# Editing a nanobody against a bacterial AMMECR1 domain-containing protein

The target is an AMMECR1 domain-containing protein from bacteria, or possibly one domain of it.

Target sequence: MRLEIHLSILSAAEPMSFYSEEDLVRQLRPGVDGLIMQEGGHRGTFLPSVWESLAEPGDFLLHLKQKSGLASDYWSDSLKVSRYECEYISET

Starting nanobody, numbered sequentially rather than by an antibody scheme: QVQLQESGGGLVQAGGSLRLSCAASGQTSDIALMGWFRQAPGKEREFVALITDFGGRTYYADSVQGRFTISRDNAETTVYLQMNSLKPEDTAVYYCAAHTIRVPGGLHPYLYWGQGTQVTVSS

In silico complex, binder last:
Amino acid sequence: MRLEIHLSILSAAEPMSFYSEEDLVRQLRPGVDGLIMQEGGHRGTFLPSVWESLAEPGDFLLHLKQKSGLASDYWSDSLKVSRYECEYISET
Amino acid sequence: QVQLQESGGGLVQAGGSLRLSCAASGQTSDIALMGWFRQAPGKEREFVALITDFGGRTYYADSVQGRFTISRDNAETTVYLQMNSLKPEDTAVYYCAAHTIRVPGGLHPYLYWGQGTQVTVSS
Repeated sequence: MRLEIHLSILSAAEPMSFYSEEDLVRQLRPGVDGLIMQEGGHRGTFLPSVWESLAEPGDFLLHLKQKSGLASDYWSDSLKVSRYECEYISET
Repeated sequence: QVQLQESGGGLVQAGGSLRLSCAASGQTSDIALMGWFRQAPGKEREFVALITDFGGRTYYADSVQGRFTISRDNAETTVYLQMNSLKPEDTAVYYCAAHTIRVPGGLHPYLYWGQGTQVTVSS
């Protein structure tokens, strides 16, 4: 019997281009996007399943900042955000 | 790097309960999900329970469904396994696991393991 649980990455992470925080928020796809955020040494990631708990894009981004060790209202032109998709696979 | 430390294992009589804890440290913001696996003597390591990040979904092996509950503290990267109605067949070393996602050029999932905590259920 083999039981393994692992993530299956559906796409390579793609850097997002945005002109402002409002622009970034408009580009997010609830239920679809996994996000990776980075600002210097601060880094964090959310799986797409987090949308089930944080359905609003603004809330999603706010909590990702907190997970990354940034203030909830943090914004900088140097902030990097990438998106990816994945599915969860369990083995039998 | 992520380090995982389990605690809460021990000896308990059948029908009893135990609560395991797993505290993560290091680059915990990279952790996407955490879970528990177990390995009984002479058997392969098997899945027990899994919880996704941030109040997310839980998954259980059929053998523990309804008896075990996985939970997490959102404020700290600590995961708990509440084990009720324990049976002798639950005797095993229980391992905490964390799946991370890292990107400087691509996604690189990695699986970290704790050192394990012994759970012994006597009849």

Every structure and binding outcome here is a computed prediction, and none has been measured.

1. The edits L33I in CDR1 and D53L in CDR2 move a side-chain branch and remove a negative charge. The starting nanobody has no reliable placement on the target, so neither old residue has known contacts. If these edits are made, the binder is predicted to bind worse. The variant is also poorly placed, leaving the result unexplained, and the starting design remains the parent sequence.

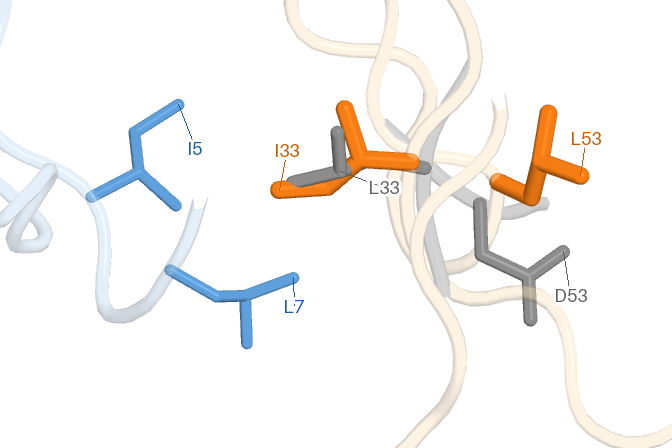
L33I and D53L near target Ile5 and Leu7, with the old binder laid onto the new pose, old side chains in gray, new ones in orange and target residues in blue. In every panel, a dashed line is a polar contact in that particular model; the discussion ignores those that don't recur across predictions.

2. D30Y exchanges an acid in CDR1 for an aromatic ring, and I101L reshapes a hydrophobic side chain in CDR3. Neither old residue can be assigned a partner. The prediction for this pair: a worse binder. No dependable complex emerges to show which edit is responsible, and both are discarded.

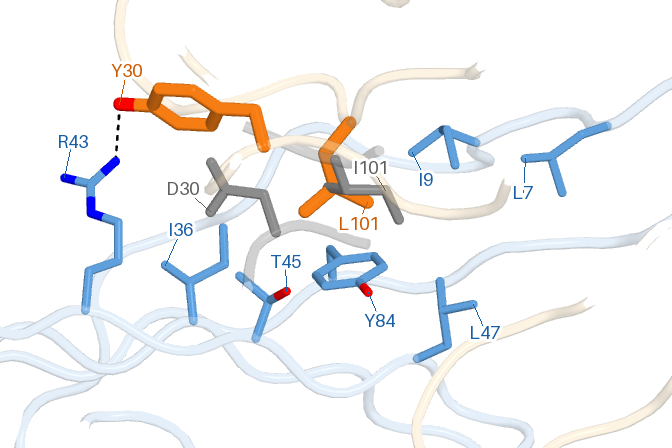
D30Y and I101L, with target residues including Leu7, Arg43, Thr45 and Tyr84.

3. R57Y replaces a flexible, positive CDR2 side chain, whose contacts are uncertain, with a neutral aromatic one. Following this edit, the binder is expected to bind more weakly. The lost charge may matter, but the model is too uncertain to show how. Arg57 stays.

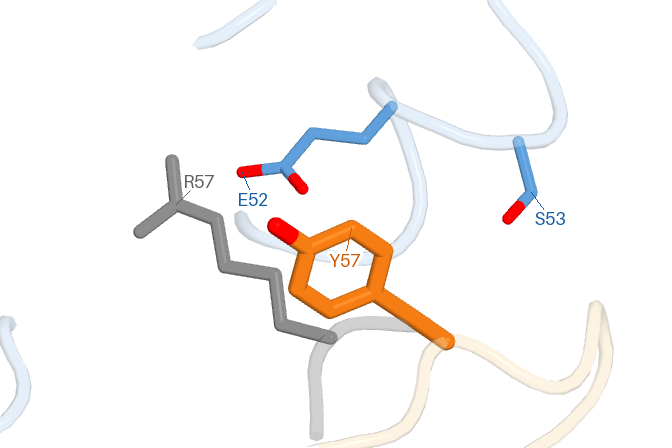
R57Y, with target Glu52 and Ser53.

4. P109E replaces a CDR3 proline, also without established contacts, with glutamate. Compared with the parent sequence, this variant is computed to bind better. The nanobody now takes a credible position on the target, with Glu109 just brushing target Leu7 and Ile9. Such marginal contact hardly explains the gain. Proline restricts the backbone, so its removal may let the loop settle into a more suitable shape. P109E is carried forward.

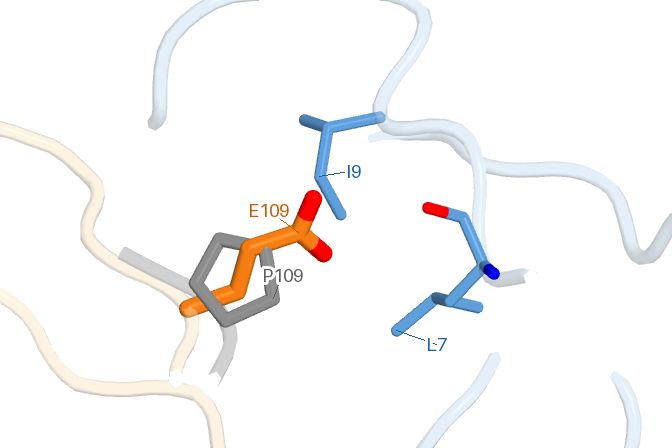
P109E, with target Leu7 and Ile9.

5. L33F and D53E both enlarge a side chain. In the parent sequence, Leu33 rests against target Leu47 and Tyr88, while Asp53 lies against target Phe46 and forms a salt bridge with target Lys67. The binder bearing both edits is predicted to stick less well than its parent. Its placement becomes uncertain. The ring may crowd its neighbors, or the longer acid may misplace its charge, but the two effects cannot be separated. Neither edit is kept.

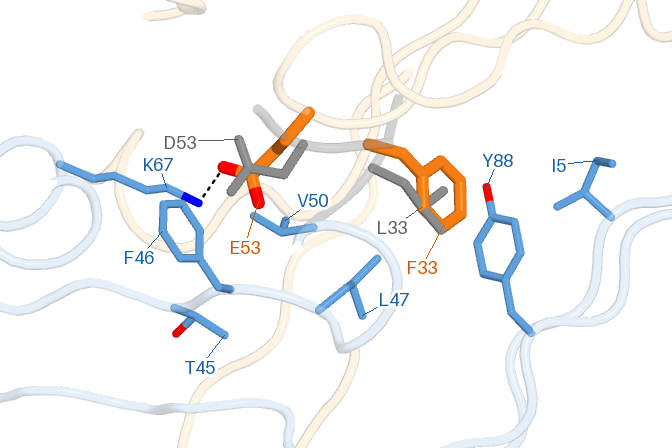
L33F and D53E, with target residues including Phe46, Leu47, Lys67 and Tyr88.

6. S29I puts a branched hydrocarbon in place of a CDR1 hydroxyl. Ser29 hydrogen-bonds to the backbone of target Arg43, pairs backbone to backbone with target Thr45 and touches target Lys67. If S29I is made, the binder is expected to bind far worse. No credible docking remains, and the edit is rejected. Isoleucine cannot make the side-chain hydrogen bond, and its bulk probably disturbs the close approach of the two backbones.

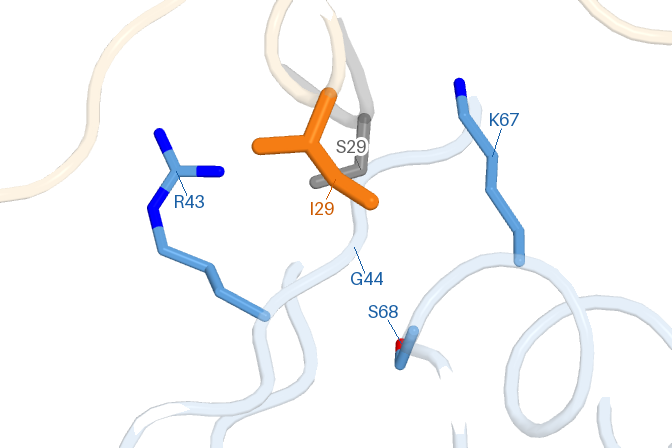
S29I, with target Arg43, Gly44, Lys67 and Ser68.

7. Q27I makes a CDR1 position hydrophobic, and E109Q removes a CDR3 charge while preserving shape. Gln27 only grazes target Arg43, as Glu109 does target Leu7 and Ile9. The computed result of Q27I with E109Q: a worse binder. The complex is no longer well defined, which the light original contacts do not explain. Either edit could be responsible, and both are dropped.

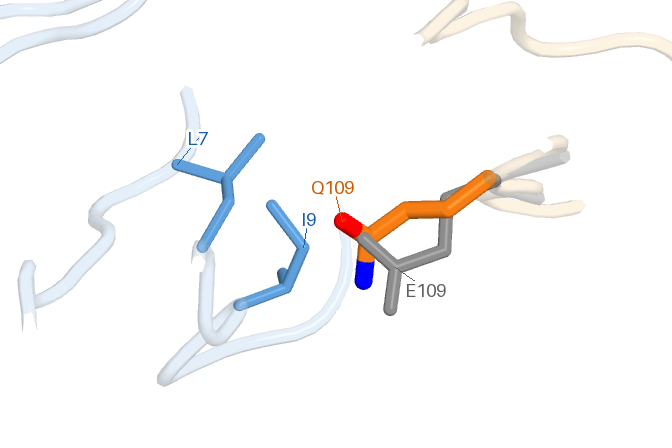
E109Q, with target Leu7 and Ile9.

8. H99A removes a CDR3 ring that lies against target Leu7, while E109R reverses the charge at the edge of target Leu7 and Ile9. Following these edits, predicted binding is weaker. The variant has no trustworthy orientation. Alanine may leave a gap beside the target leucine, although the charge reversal could also contribute. The parent sequence is unchanged.

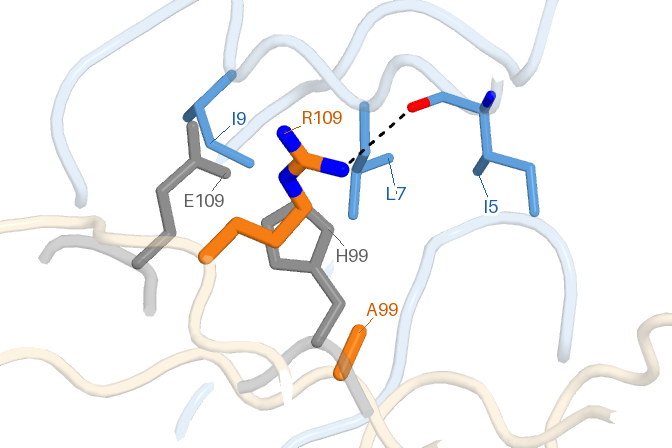
H99A and E109R, with target Ile5, Leu7 and Ile9.

9. D30S replaces an aspartate that sits against target Arg43 and forms a salt bridge with it. The variant is compared with the parent sequence, and its modelled binding is worse. It loses its defined position on the target. Serine is polar but shorter and uncharged, so the likely cost is the attraction to the arginine. Asp30 is retained.

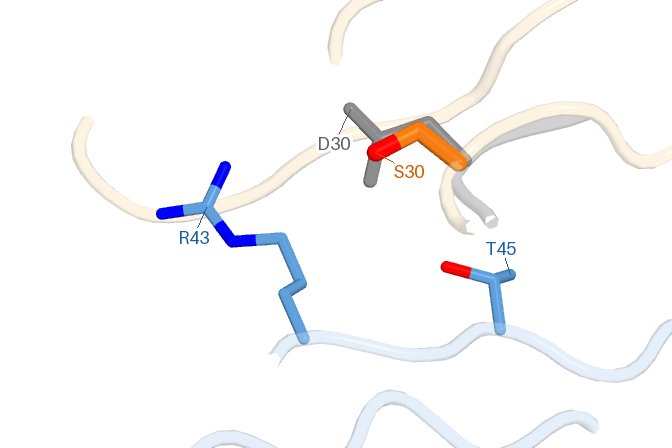
D30S, with target Arg43 and Thr45.

10. L33Q introduces a polar amide where leucine contacts target Leu47 and Tyr88. The binder bearing L33Q is predicted to stick about as well as the parent sequence. Gln33 still meets target Leu47 but not Tyr88. Framework residue Phe47 of the binder trades target Leu3 and Ile5 for His6, and binder Ile101 leaves target Leu7. Position 33 apparently need not be purely hydrophobic, but without a gain the edit is set aside.

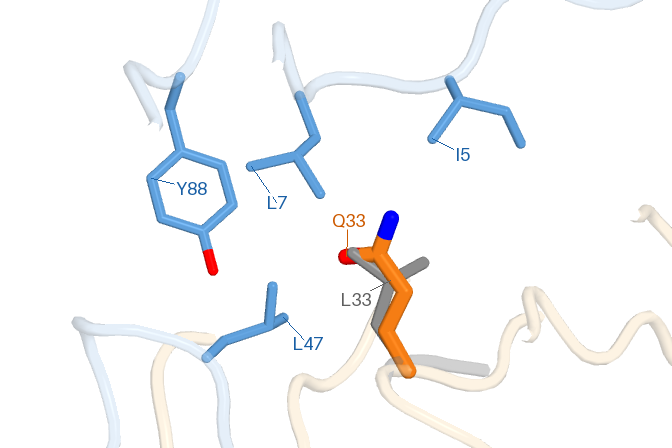
L33Q, with target Ile5, Leu7, Leu47 and Tyr88.

11. A32Y greatly enlarges a CDR1 residue that touches target Leu47. It comes with D53P, which removes the acid lying against target Phe46 and paired with target Lys67. If both edits are made, the binder is predicted to bind far worse. No reliable arrangement is found. Tyrosine may be too large for its space, while proline both forfeits the salt bridge and constrains CDR2. Either could account for the loss, and neither is kept.

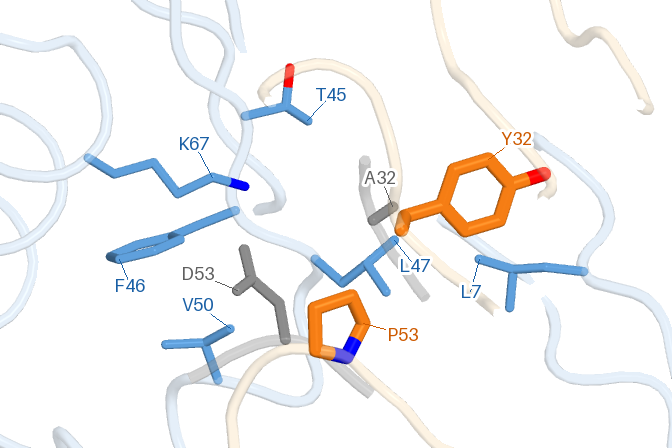
A32Y and D53P, with target residues including Thr45, Phe46, Leu47 and Lys67.

12. S29R and D30G alter adjacent CDR1 residues. Ser29 makes hydrogen bonds with the target backbone at Arg43 and Thr45, and Asp30 pairs with the charge of target Arg43. The prediction for these edits: a far worse binder. The docking becomes unreliable, and the pair is rejected. Together they remove an acid and add a base near target Arg43 and Lys67, plausibly turning attraction into repulsion. Glycine may also loosen the loop.

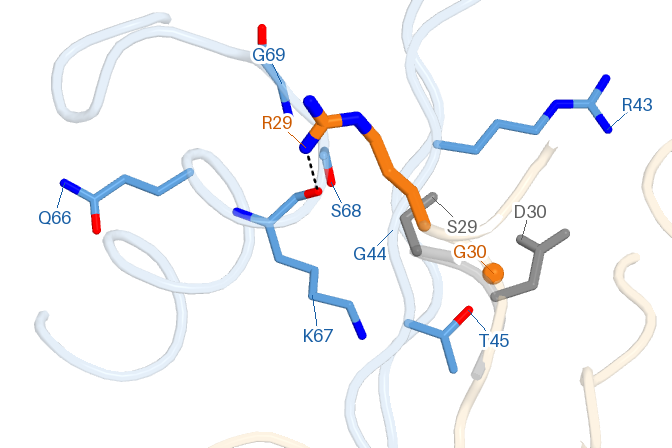
S29R and D30G, with target residues including Arg43, Thr45 and Lys67.

13. I101Q makes a CDR3 residue polar where it nestles against target Leu7 and Tyr84. E109M makes another nonpolar where it skims target Leu7 and Ile9. Following these edits, the binder is expected to bind much more weakly. Its position is again unresolved. Burying an amide against hydrophobic groups may be costly, but the effect of methionine is not isolated. Both edits are discarded.

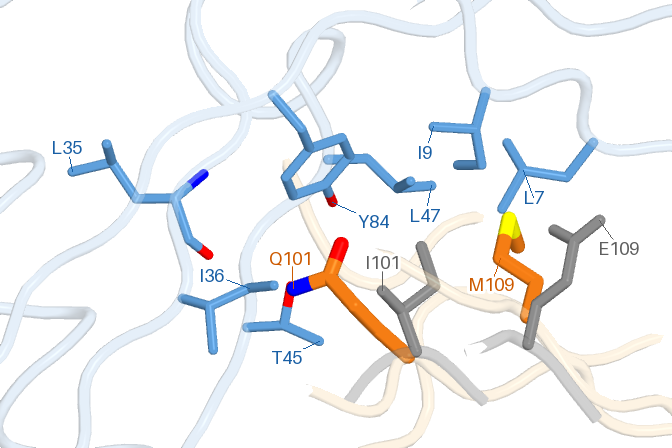
I101Q and E109M, with the variant laid onto the earlier design's pose and target residues including Leu7, Ile9 and Tyr84.

14. S29D places an acid where serine bonds to the target backbone and touches target Lys67. T52S removes a methyl group from a CDR2 residue that contacts target Leu47. Against the parent sequence, this variant's computed binding is far worse. It has no convincing placement and is dropped. T52S may contribute, but hydrophobic, basic and acidic replacements of Ser29 have now all accompanied large losses, suggesting that the site needs a small, neutral hydroxyl.

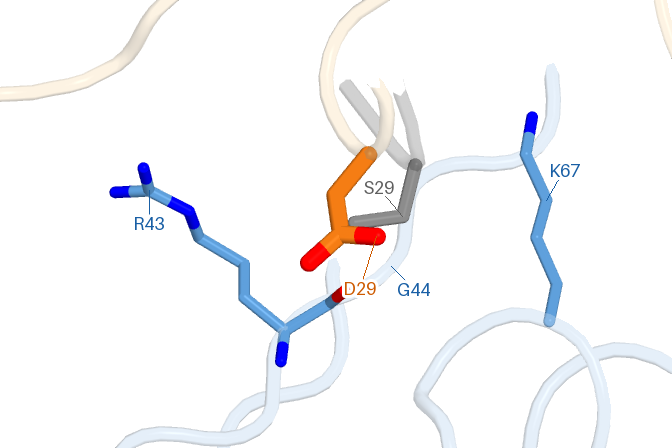
S29D, with target Arg43, Gly44 and Lys67.

15. Y59Q exchanges a CDR2 ring, in only glancing contact with target Tyr88, for an amide. The binder bearing Y59Q is expected to stick about as well as its parent. Gln59 lightly touches target His6 and Tyr88, while binder Phe47 loses target Leu3 and binder Ile101 loses target Leu7. This peripheral position seems to depend little on its ring. Tyr59 stays, since the edit offers no advantage.

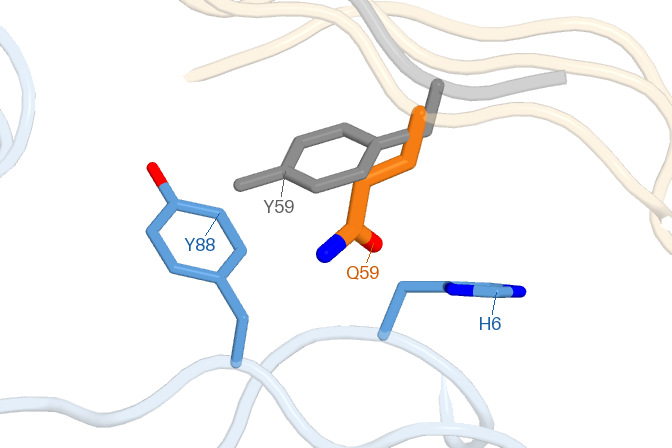
Y59Q, with target His6 and Tyr88.

16. A32V adds two methyl groups to the residue touching target Leu47, and L33Q again replaces the leucine beside target Leu47 and Tyr88. If these edits are made, the binder is predicted to bind far better. Val32 reaches target Thr45 as well as Leu47, and Gln33 hydrogen-bonds to target Tyr88. Binder Ile101 now lies against target Thr45 and makes a backbone hydrogen bond to it. In exchange, binder Phe47 leaves target Leu3 and Ile5, and binder Asp53 leaves target Phe46. Because L33Q alone makes little difference, the gain appears to require Val32, either by itself or together with Gln33. Valine probably fills space that alanine leaves empty. Both edits enter the parent sequence.

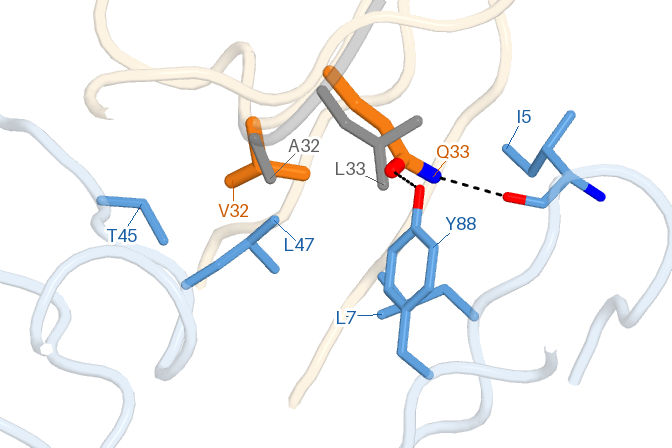
A32V and L33Q, with target residues including Thr45, Leu47 and Tyr88.

17. G55L adds a side chain to a CDR2 glycine that only just reaches target Ser53. The computed outcome of G55L: a far worse binder. Leu55 does settle against target Ser53, but binder Leu107 in CDR3 loses target Tyr84. Glycine may permit a turn that leucine strains, or the added bulk may nudge the nanobody out of position. A new local contact evidently need not improve the whole interface, and Gly55 is retained.

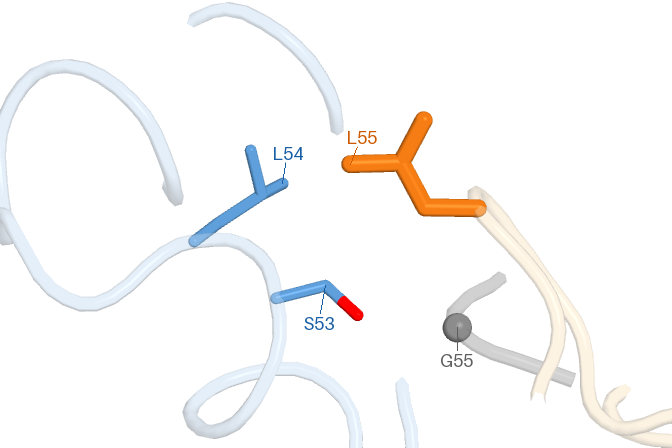
G55L, with target Ser53 and Leu54.

18. F54L trims a CDR2 ring that contacts target Phe46, Val50, Ser53, Leu54 and His63. V103L lengthens a CDR3 side chain resting on target Ile36. Following these edits, the binder is predicted to bind more strongly. The binder's Leu54 keeps target Val50, Ser53 and Leu54, and Leu103 stays on target Ile36. Elsewhere, binder Phe37, Leu50 and Tyr59 gain contact with target Leu3, Ile5 and His6, respectively. The reshaped side chains may let the nanobody seat more closely along the target's N-terminal stretch, though neither edit can be credited alone. Both are carried forward.

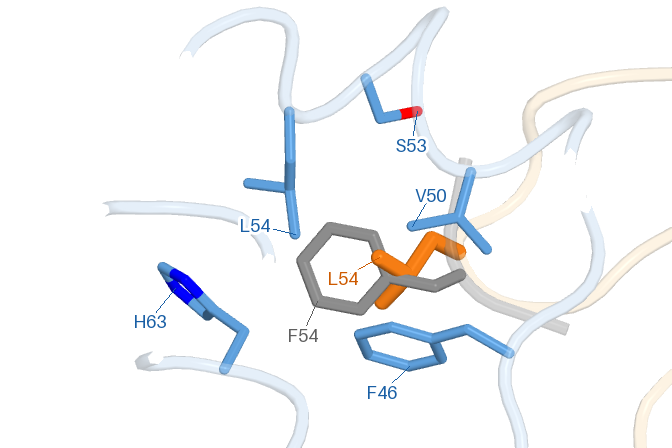
F54L, with target Phe46, Val50, Ser53, Leu54 and His63.

19. H99R substitutes a long, charged side chain for the CDR3 ring lying against target Ile5 and Leu7. Compared with the parent sequence, the variant's predicted binding is far worse. Arg99 hydrogen-bonds to target Ser8, and the nanobody shifts. Binder Gln33 and Ile101 pick up target Leu47 and Leu10, respectively, but Gln33 loses a hydrogen bond to the backbone of target Ile5. Binder Phe47 also leaves target His6, and binder Leu50 leaves target Ile5. A compact ring probably suits this hydrophobic patch better than a charge that needs a polar partner. His99 is kept.

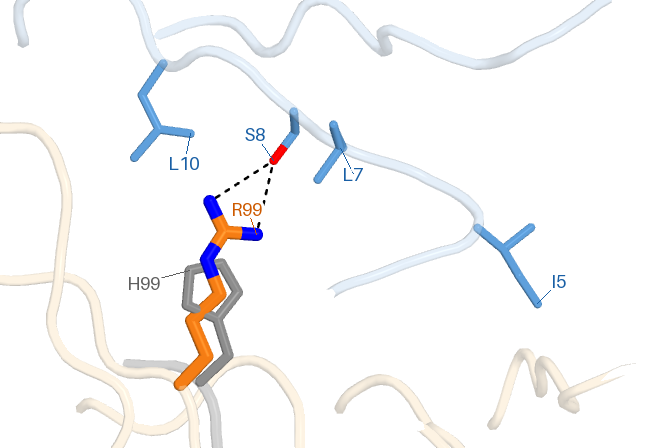
H99R, with target Ile5, Leu7, Ser8 and Leu10.

The best design overall is variant 18, which carries A32V, L33Q, F54L, V103L and P109E. It is predicted to bind far better than the starting nanobody, with moderate confidence in the modelled interface.

Final sequence: QVQLQESGGGLVQAGGSLRLSCAASGQTSDIVQMGWFRQAPGKEREFVALITDLGGRTYYADSVQGRFTISRDNAETTVYLQMNSLKPEDTAVYYCAAHTIRLPGGLHEYLYWGQGTQVTVSS

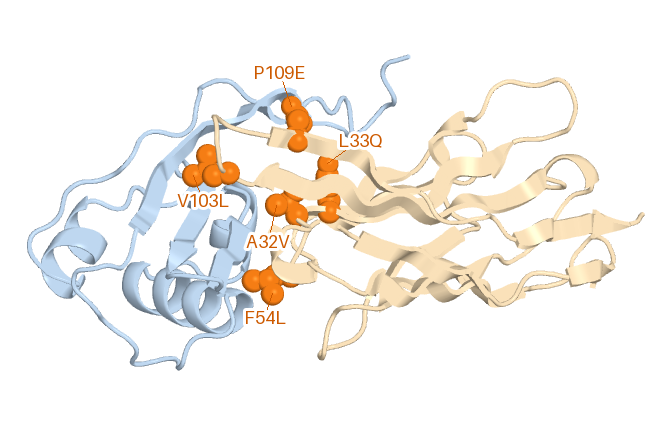
The whole final complex, with the target in pale blue, the binder in pale orange and side chains that differ from the start as orange spheres.

Against this target, the predictions favor precise polar contacts alongside moderately sized hydrophobic side chains. On the polar side, they favor a small hydroxyl at binder position 29 to meet the target backbone, and an acid at position 30 for target Arg43. Binder Asp53 and Arg57 supply complementary charges to target Lys67 and Glu52. Gln33, paired with Val32, hydrogen-bonds to the backbone of target Ile5 in the final model.

For packing, the predictions favor valine at binder position 32 against target Thr45 and Leu47, histidine at 99 against target Ile5 and Leu7, and isoleucine at 101 against target Thr45 and Tyr84. Leucines at 54 and 103, favored as a pair, cover the target's Val50 region and Ile36. Binder Leu107 rests on target Ile9, Ala13 and Tyr84, while binder Phe37, Phe47, Leu50, Leu111 and Trp113 line the target's N-terminal stretch. Glutamate is preferred to proline at binder position 109, although direct contacts do not explain why.

The predictions argue against replacing the binder's Ser29, giving up its salt bridges, adding bulk at Gly55 or putting a long positive side chain at position 99.